Scientist: The target is the biopolymer transporter ExbD from Chloroflexota, or possibly one domain of it. The site spans helices and neighboring loops, and the binder is a nanobody.

The target sequence is: MMSNNPDDFRIQSFDTPKLYELRVDGRLGRESASWFEDMTLTVDESTSPVQTVIQGHIRDEAALYGLISRIRDLGLTLLSVNRVEKEEDS

The starting nanobody is: QVQLQESGGGLVQAGGSLRLSCAASGYTSSIVLTGWYRQAPGKEREFVAAILRSGNTKYADSVKGRFTISRDNAKNTVYLQMNSLKPEDTAVYYCAAESSGYGAFEYWGQGTQVTVSS

The predicted pose of the binder on its target:
Amino acid sequence: MMSNNPDDFRIQSFDTPKLYELRVDGRLGRESASWFEDMTLTVDESTSPVQTVIQGHIRDEAALYGLISRIRDLGLTLLSVNRVEKEEDS
Amino acid sequence: QVQLQESGGGLVQAGGSLRLSCAASGYTSSIVLTGWYRQAPGKEREFVAAILRSGNTKYADSVKGRFTISRDNAKNTVYLQMNSLKPEDTAVYYCAAESSGYGAFEYWGQGTQVTVSS
Repeated sequence: MMSNNPDDFRIQSFDTPKLYELRVDGRLGRESASWFEDMTLTVDESTSPVQTVIQGHIRDEAALYGLISRIRDLGLTLLSVNRVEKEEDS
Repeated sequence: QVQLQESGGGLVQAGGSLRLSCAASGYTSSIVLTGWYRQAPGKEREFVAAILRSGNTKYADSVKGRFTISRDNAKNTVYLQMNSLKPEDTAVYYCAAESSGYGAFEYWGQGTQVTVSS
């Protein structure tokens, strides 16, 4: 018999912001970077061409899609979106 | 190439309003970001407001609630509505545009003077 307990569908809470890493092709200009002041921006020079890594905690799915739309609206090329696993190995 | 032409500056009394216009011509479909900056005598140029191609906006704290940036895509024109003007808003106002999120602002207008008398 399959469980239809509603609590089984709530075991994965969205109450906690999740750490995301978004990668954009190339280096961001100064003004474009200013639209991501709530994030950590670094340049990964180990790739060719270089990539901008935008990393930070994102509260919910709507905020994630908002960030993706901002990247598109600035004419940037989005390469990847990854949720970073927790650093709980300690 | 993109050319920007500001208009709408002038002299106004404190508490008054002005509407600045920034008309863009040339390869305007490439513009992703348009902004307004201002420079008072003896001061550094400072950010005022910006609008993305999508219509998303950003404002300096000093102008929030008083200034509104908007776009008319049919006219390739970005506006800055300035209400409740104060003497400290006195400056030359510059329109700037960026055609790629990878560069700095490439295109600047000539500037338009706004003078707010007390």

How do they meet?

Colleague: The structures are computed, so every effect on binding is a prediction, not a measurement. Numbering runs sequentially along each chain, without an antibody scheme. The binder's L33, A50, L52 and K58 surround target W35, its V32 and L52 meet target L74, and its S54 hydrogen-bonds to target D73. In CDR3, G101 and Y102 bond to the target's backbone. This design is our first reference.

Scientist: What would you expect T57→K/F105→L to do to binding?

Colleague: Probably weaken it. In the reference, binder T57 grazes target W35, and F105 rests against target E31. The mutant has no reliable bound arrangement, so I can't separate the effect of the added charge from that of the lost ring.

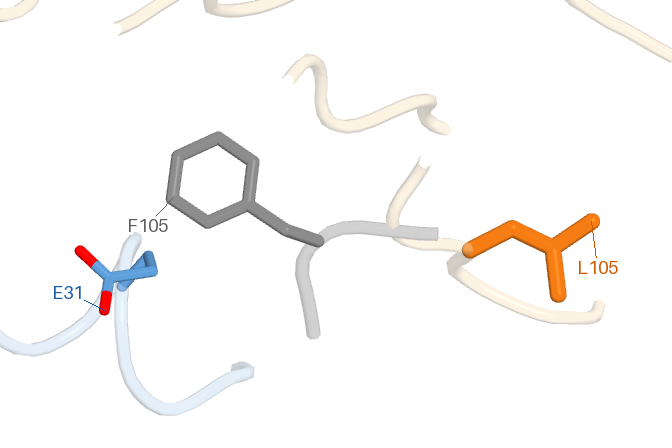
F105→L is overlaid on the reference pose near target E31, with the old side chain gray, the new one orange and the target's residues blue. Throughout, dashed lines are the polar contacts of just the one model drawn; a bond that most other predictions lack is treated as absent in the text.

Scientist: Is the binder improved by L52→F/E98→D?

Colleague: It appears not; predicted binding worsens greatly. L52 in CDR2 lies against target W35 and L74, while E98 in CDR3 only brushes target E31 and S32. The mutant can't be placed with confidence. A ring at 52 may crowd its neighbors, though the shorter acid could also matter.

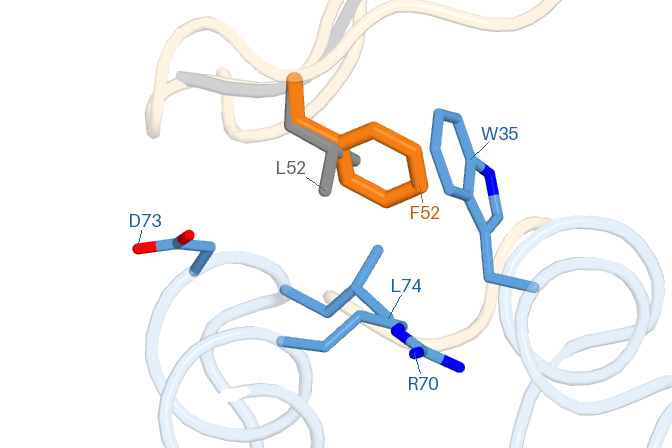
L52→F is overlaid on the reference pose among target W35, R70, D73 and L74.

Scientist: Say we put R53→Y into the binder. Gain, loss, or no real change?

Colleague: A predicted loss. This CDR2 arginine has no steady contact with the target, yet tyrosine leaves the docking uncertain. The contacts don't explain it.

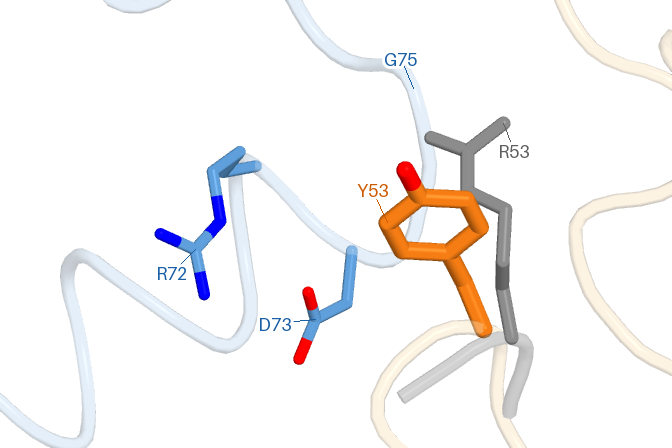
R53→Y is overlaid on the reference pose near target R72, D73 and G75.

Scientist: What does G103→E do to affinity?

Colleague: It raises the predicted affinity. Glycine and glutamate alike only skim target G29 from CDR3, but binder L33 and F47 now reach target E31. The benefit may be indirect, perhaps from a less flexible loop. This mutant becomes the reference.

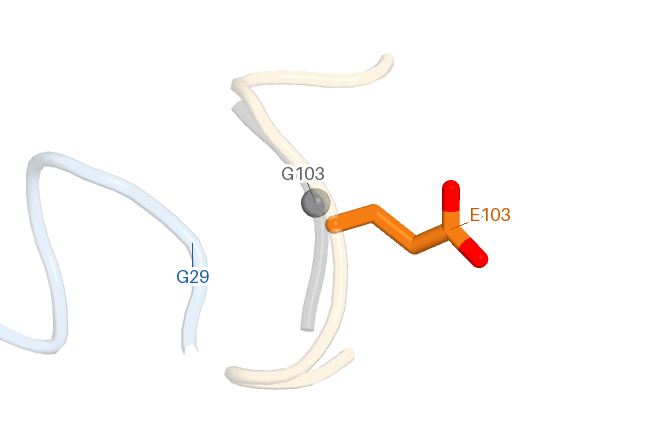
G103→E is shown beside target G29.

Scientist: Does S54→V/K58→T reduce affinity?

Colleague: Yes, the computed drop is large. In CDR2, S54 hydrogen-bonds to target D73, and K58 bonds to target S34 while lying along target W35. No convincing complex emerges for the mutant. Valine lacks the hydroxyl and threonine lacks lysine's reach, so either could contribute.

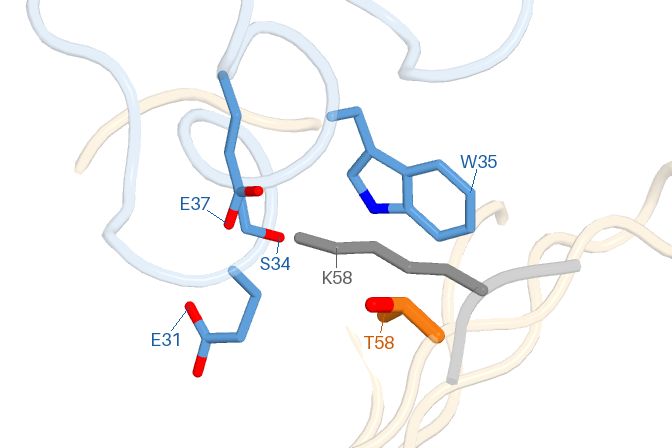
K58→T is shown with target E31, S34, W35 and E37.

Scientist: What would you expect from A104→T?

Colleague: I'd expect weaker binding. Either residue at this CDR3 position makes only glancing contact with target G29. Binder E98 gains contact with target E31, but F105 loses it, and Y102 loses its bond to the backbone of target D25. The branched side chain may disturb the loop.

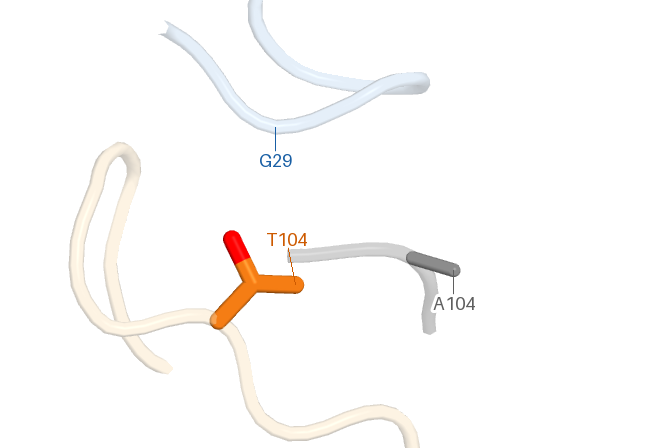
A104→T is shown near target G29, with the reference laid onto the mutant's pose.

Scientist: Does V32→R/L33→I improve the binder?

Colleague: Apparently not; modeled binding worsens. Both CDR1 positions change partners: 32 moves from target L74 to G75, and 33 leaves target E31 and W35 for L74. Binder F47 also loses target E31. Less cover for the tryptophan may be part of the cost.

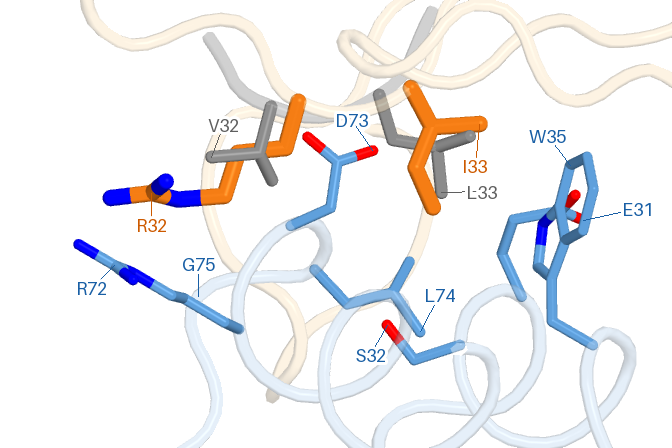
V32→R/L33→I is shown with target residues including E31, W35, L74 and G75.

Scientist: Suppose we introduce L52→Y. Gain, loss, or no real change?

Colleague: A large predicted loss. Leucine nestles against target W35 and L74, whereas the tyrosine mutant finds no dependable placement. Since this mutation stands alone, it suggests that the hydrophobic patch poorly accommodates a big ring with a polar tip.

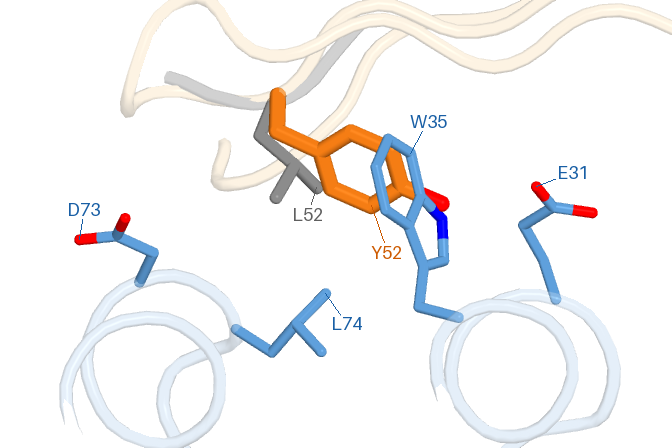
L52→Y is overlaid on the reference pose near target E31, W35, D73 and L74.

Scientist: How does S54→G affect affinity?

Colleague: Predicted affinity holds about steady. Glycine gives up serine's hydrogen bond to target D73 and hardly reaches that residue, while binder F47 loses target E31. The serine's bond seems dispensable, perhaps because water can replace it. The reference keeps S54.

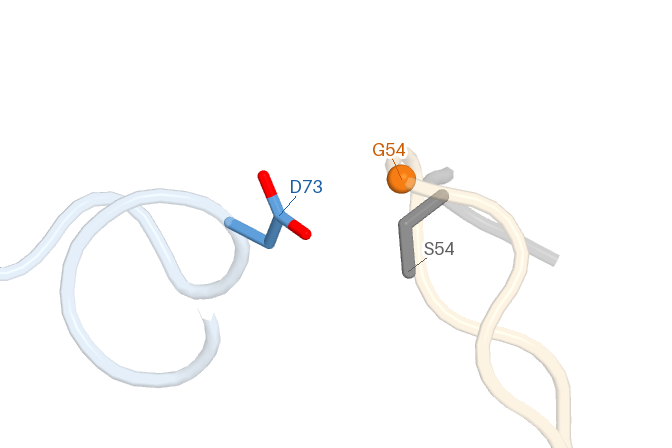
S54→G is shown beside target D73.

Scientist: Does K58→T/Y102→L lower affinity?

Colleague: Yes, sharply, in the prediction. Binder K58 holds target S34 and W35, while Y102 bonds to the backbone of target D25 and T77 and lies against D25, G26 and L76. The mutant's position is unresolved. Leucine can't form tyrosine's side-chain hydrogen bonds, and K58→T again accompanies a large loss, but neither mutation is isolated.

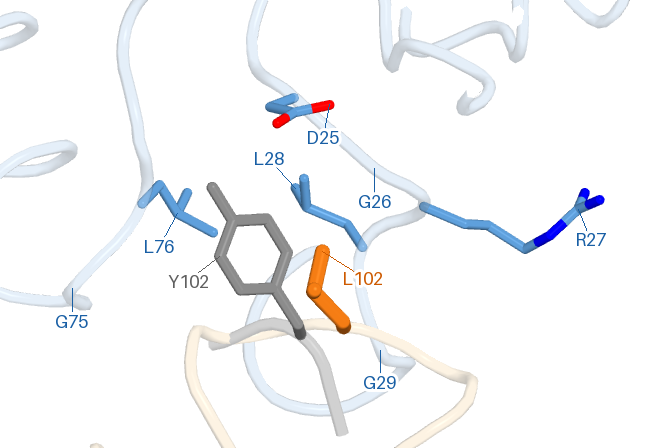
Y102→L is shown with target D25 through G29, G75 and L76.

Scientist: What should L52→F/E103→P do to binding strength?

Colleague: It is expected to weaken it greatly. Binder L52 sits against target W35 and L74, E103 just brushes target G29, and the mutant has no trustworthy fit. That agrees with the other rings tried at 52, although proline could also distort CDR3.

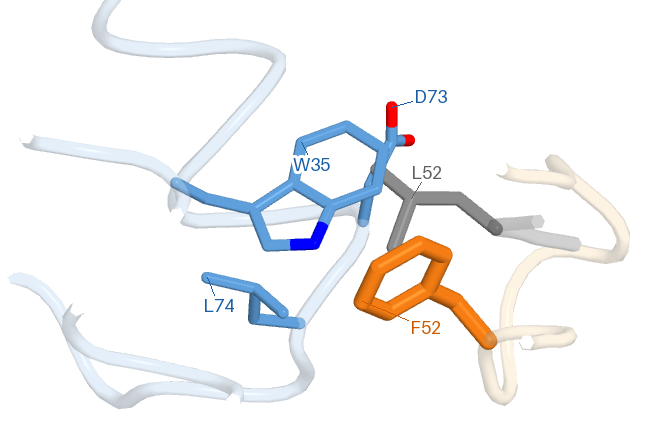
L52→F is shown with target W35, D73 and L74.

Scientist: Is the binder improved by T57→P?

Colleague: It appears not; predicted binding hardly changes. Proline, like threonine, only grazes target W35. Binder L33 loses its packing with target E31, and S54 with target D73, at little apparent cost. This peripheral CDR2 position seems to tolerate proline, but the reference keeps T57.

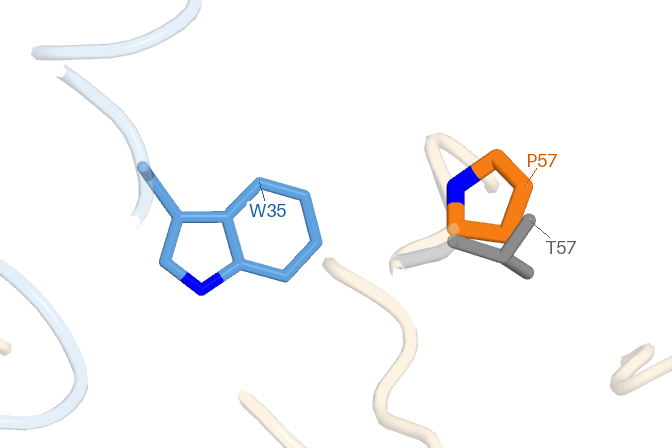
T57→P is shown beside target W35.

Scientist: Say we engineer in L33→F. Gain, loss, or neither?

Colleague: A large computed loss. The CDR1 leucine fits against target E31 and W35, and with phenylalanine no binding mode is clear. The ring is also hydrophobic, so size or shape is the likelier problem.

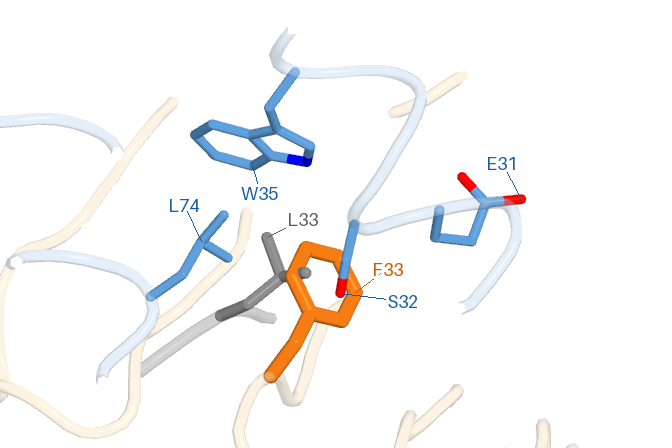
L33→F is shown with target E31, S32, W35 and L74.

Scientist: What does S54→F/N56→R do to affinity?

Colleague: It raises the modeled affinity. Where serine met only target D73, F54 spreads over R72, D73 and G75, and bonds backbone to backbone with D73. Binder N56 scarcely reached target W35, but R56 lies against W35 and R70, hydrogen-bonds to S69 and forms a salt bridge with D73.

The pose shifts too. Binder R53 gains a backbone bond to target D73, while G101 loses its bonds to target G29 and L74, and Y102 its bond to target D25. Broader packing and charge pairing plausibly outweigh those losses, though neither mutation can take sole credit. Both join G103→E in the reference.

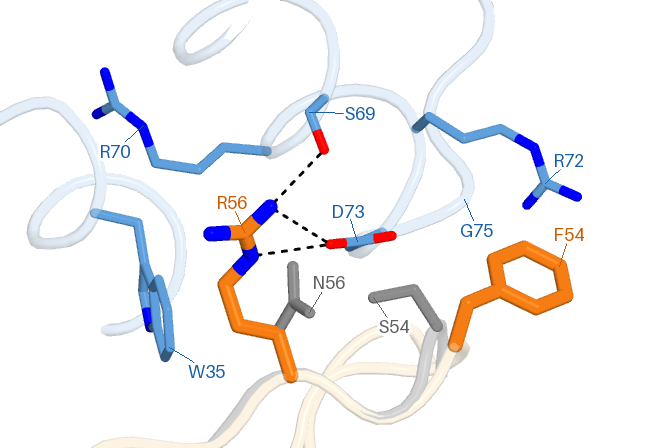
S54→F/N56→R is shown with target W35, S69, R70, R72, D73 and G75, with the earlier binder laid onto the mutant's pose.

Scientist: Does V32→I/L52→I reduce affinity?

Colleague: Yes, it is predicted to. Binder I32 keeps target L74 and adds L76, and I52 retains leucine's target partners W35, D73 and L74. However, binder L33 loses target L74, R53 its bond to target D73, and R56 its bond to target S69. The altered shapes may nudge their neighbors out of place.

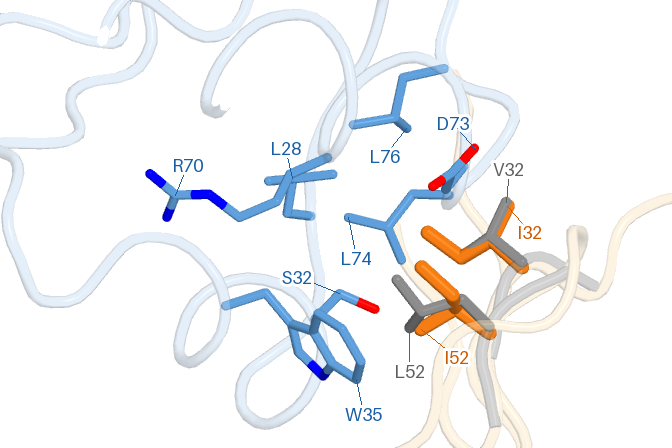
V32→I/L52→I is shown with target residues including W35, D73, L74 and L76.

Scientist: What would you expect L52→D to do?

Colleague: I'd expect much weaker binding. Leucine contacts target W35, D73 and L74, while the aspartate mutant has no well-defined placement. Burying a negative charge against hydrophobic residues, next to another acid, is probably costly.

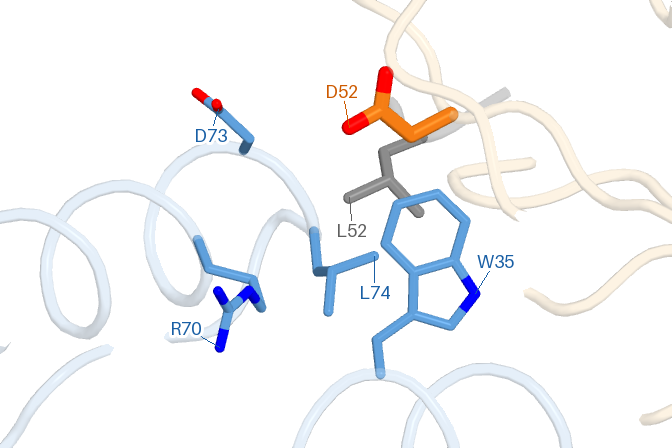
L52→D is shown with target W35, R70, D73 and L74.

Scientist: Is the binder any better with L52→I/R53→L?

Colleague: It appears not; computed binding is far worse. I52 keeps the same partners, and L53 keeps the backbone bond to target D73 while adding contact with L74. Binder K58 gains a bond to target S34, but L33, F54 and R56 lose target L74, G75 and S69, respectively. The L33 and R56 losses occur in both I52 mutants, hinting that branching near the backbone fits poorly, though the contacts don't explain so large a drop.

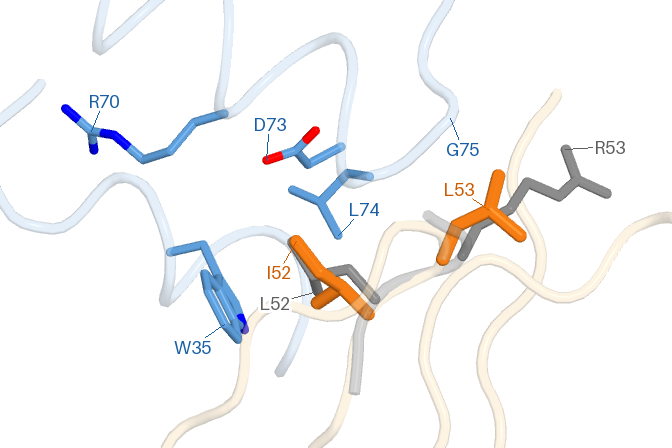
L52→I/R53→L is shown with target W35, R70, D73, L74 and G75.

Scientist: Say we make V32→T. Gain, loss, or no real change?

Colleague: A predicted gain. Threonine keeps valine's contact with target L74 and adds a hydrogen bond to the target's S32. Elsewhere, binder R53 gains target G75, and S100 loses a bond to the backbone of target R27. A hydroxyl on a valine-sized side chain seems to suit this partly polar spot. The mutation is carried forward.

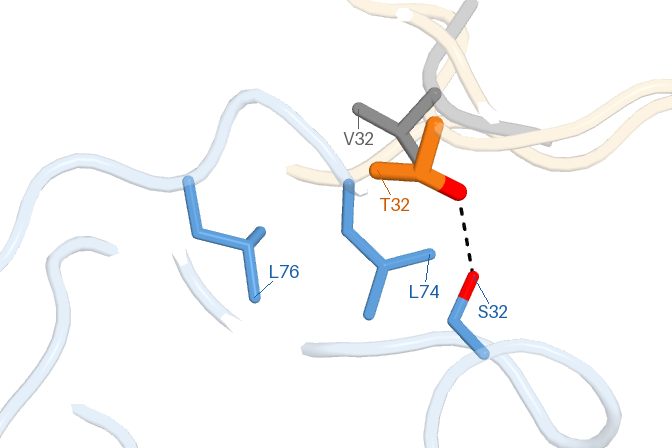
V32→T is shown with target S32, L74 and L76.

Scientist: Does S100→A/G101→V reduce affinity?

Colleague: Yes, modeled affinity falls. Binder position 100 touches the target only lightly either way. G101 bonds backbone to backbone with target R27, whereas V101 merely skims target G26, and binder Y102 loses its hold on target R27 and V50. CDR3 may need glycine's flexibility here, although the alanine could contribute.

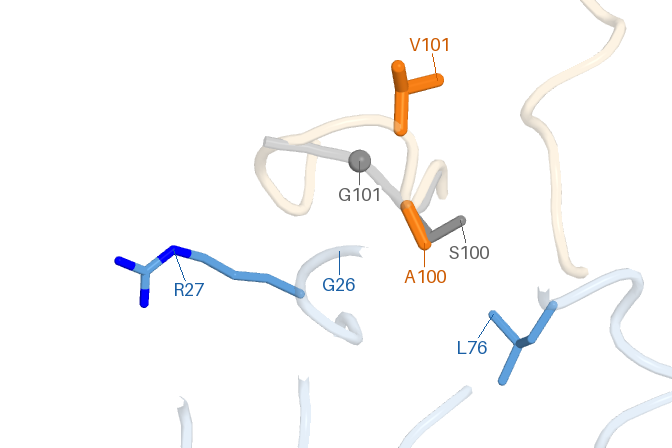
S100→A/G101→V is shown with target G26, R27 and L76.

Scientist: Which design comes out best overall?

Colleague: The one carrying V32→T/S54→F/N56→R/G103→E. It is predicted to bind far better than the start, with a confidently modeled interface.

Its sequence is: QVQLQESGGGLVQAGGSLRLSCAASGYTSSITLTGWYRQAPGKEREFVAAILRFGRTKYADSVKGRFTISRDNAKNTVYLQMNSLKPEDTAVYYCAAESSGYEAFEYWGQGTQVTVSS

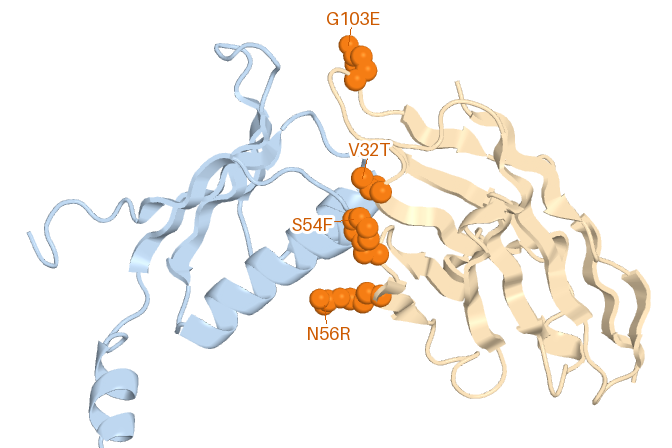
The whole final complex shows the target in pale blue and the binder in pale orange, with side chains that differ from the start as orange spheres.

Scientist: So what does this target want from a binder?

Colleague: The predictions favor leucines at binder 33 and 52, around the hydrophobic patch of target W35 and L74. Beside them, they favor a small hydroxyl-bearing residue at 32, and the pairing of an aromatic 54 with an arginine at 56 around target D73. Binder K58 lays its long side chain against target W35.

In CDR3, the favored design uses E98 to hydrogen-bond to the backbone of target R30 through S32, and the backbones of G101 and Y102 to hold target R27. Glutamate is preferred over glycine at 103, apparently indirectly.

The clearest things to avoid are rings at binder 33 or 52 and an acid at 52. The predictions also disfavor tyrosine at 53 and threonine at 104. On the less certain evidence of paired mutations, they argue against isoleucine at 52, shortening K58 or E98, and replacing G101 or Y102.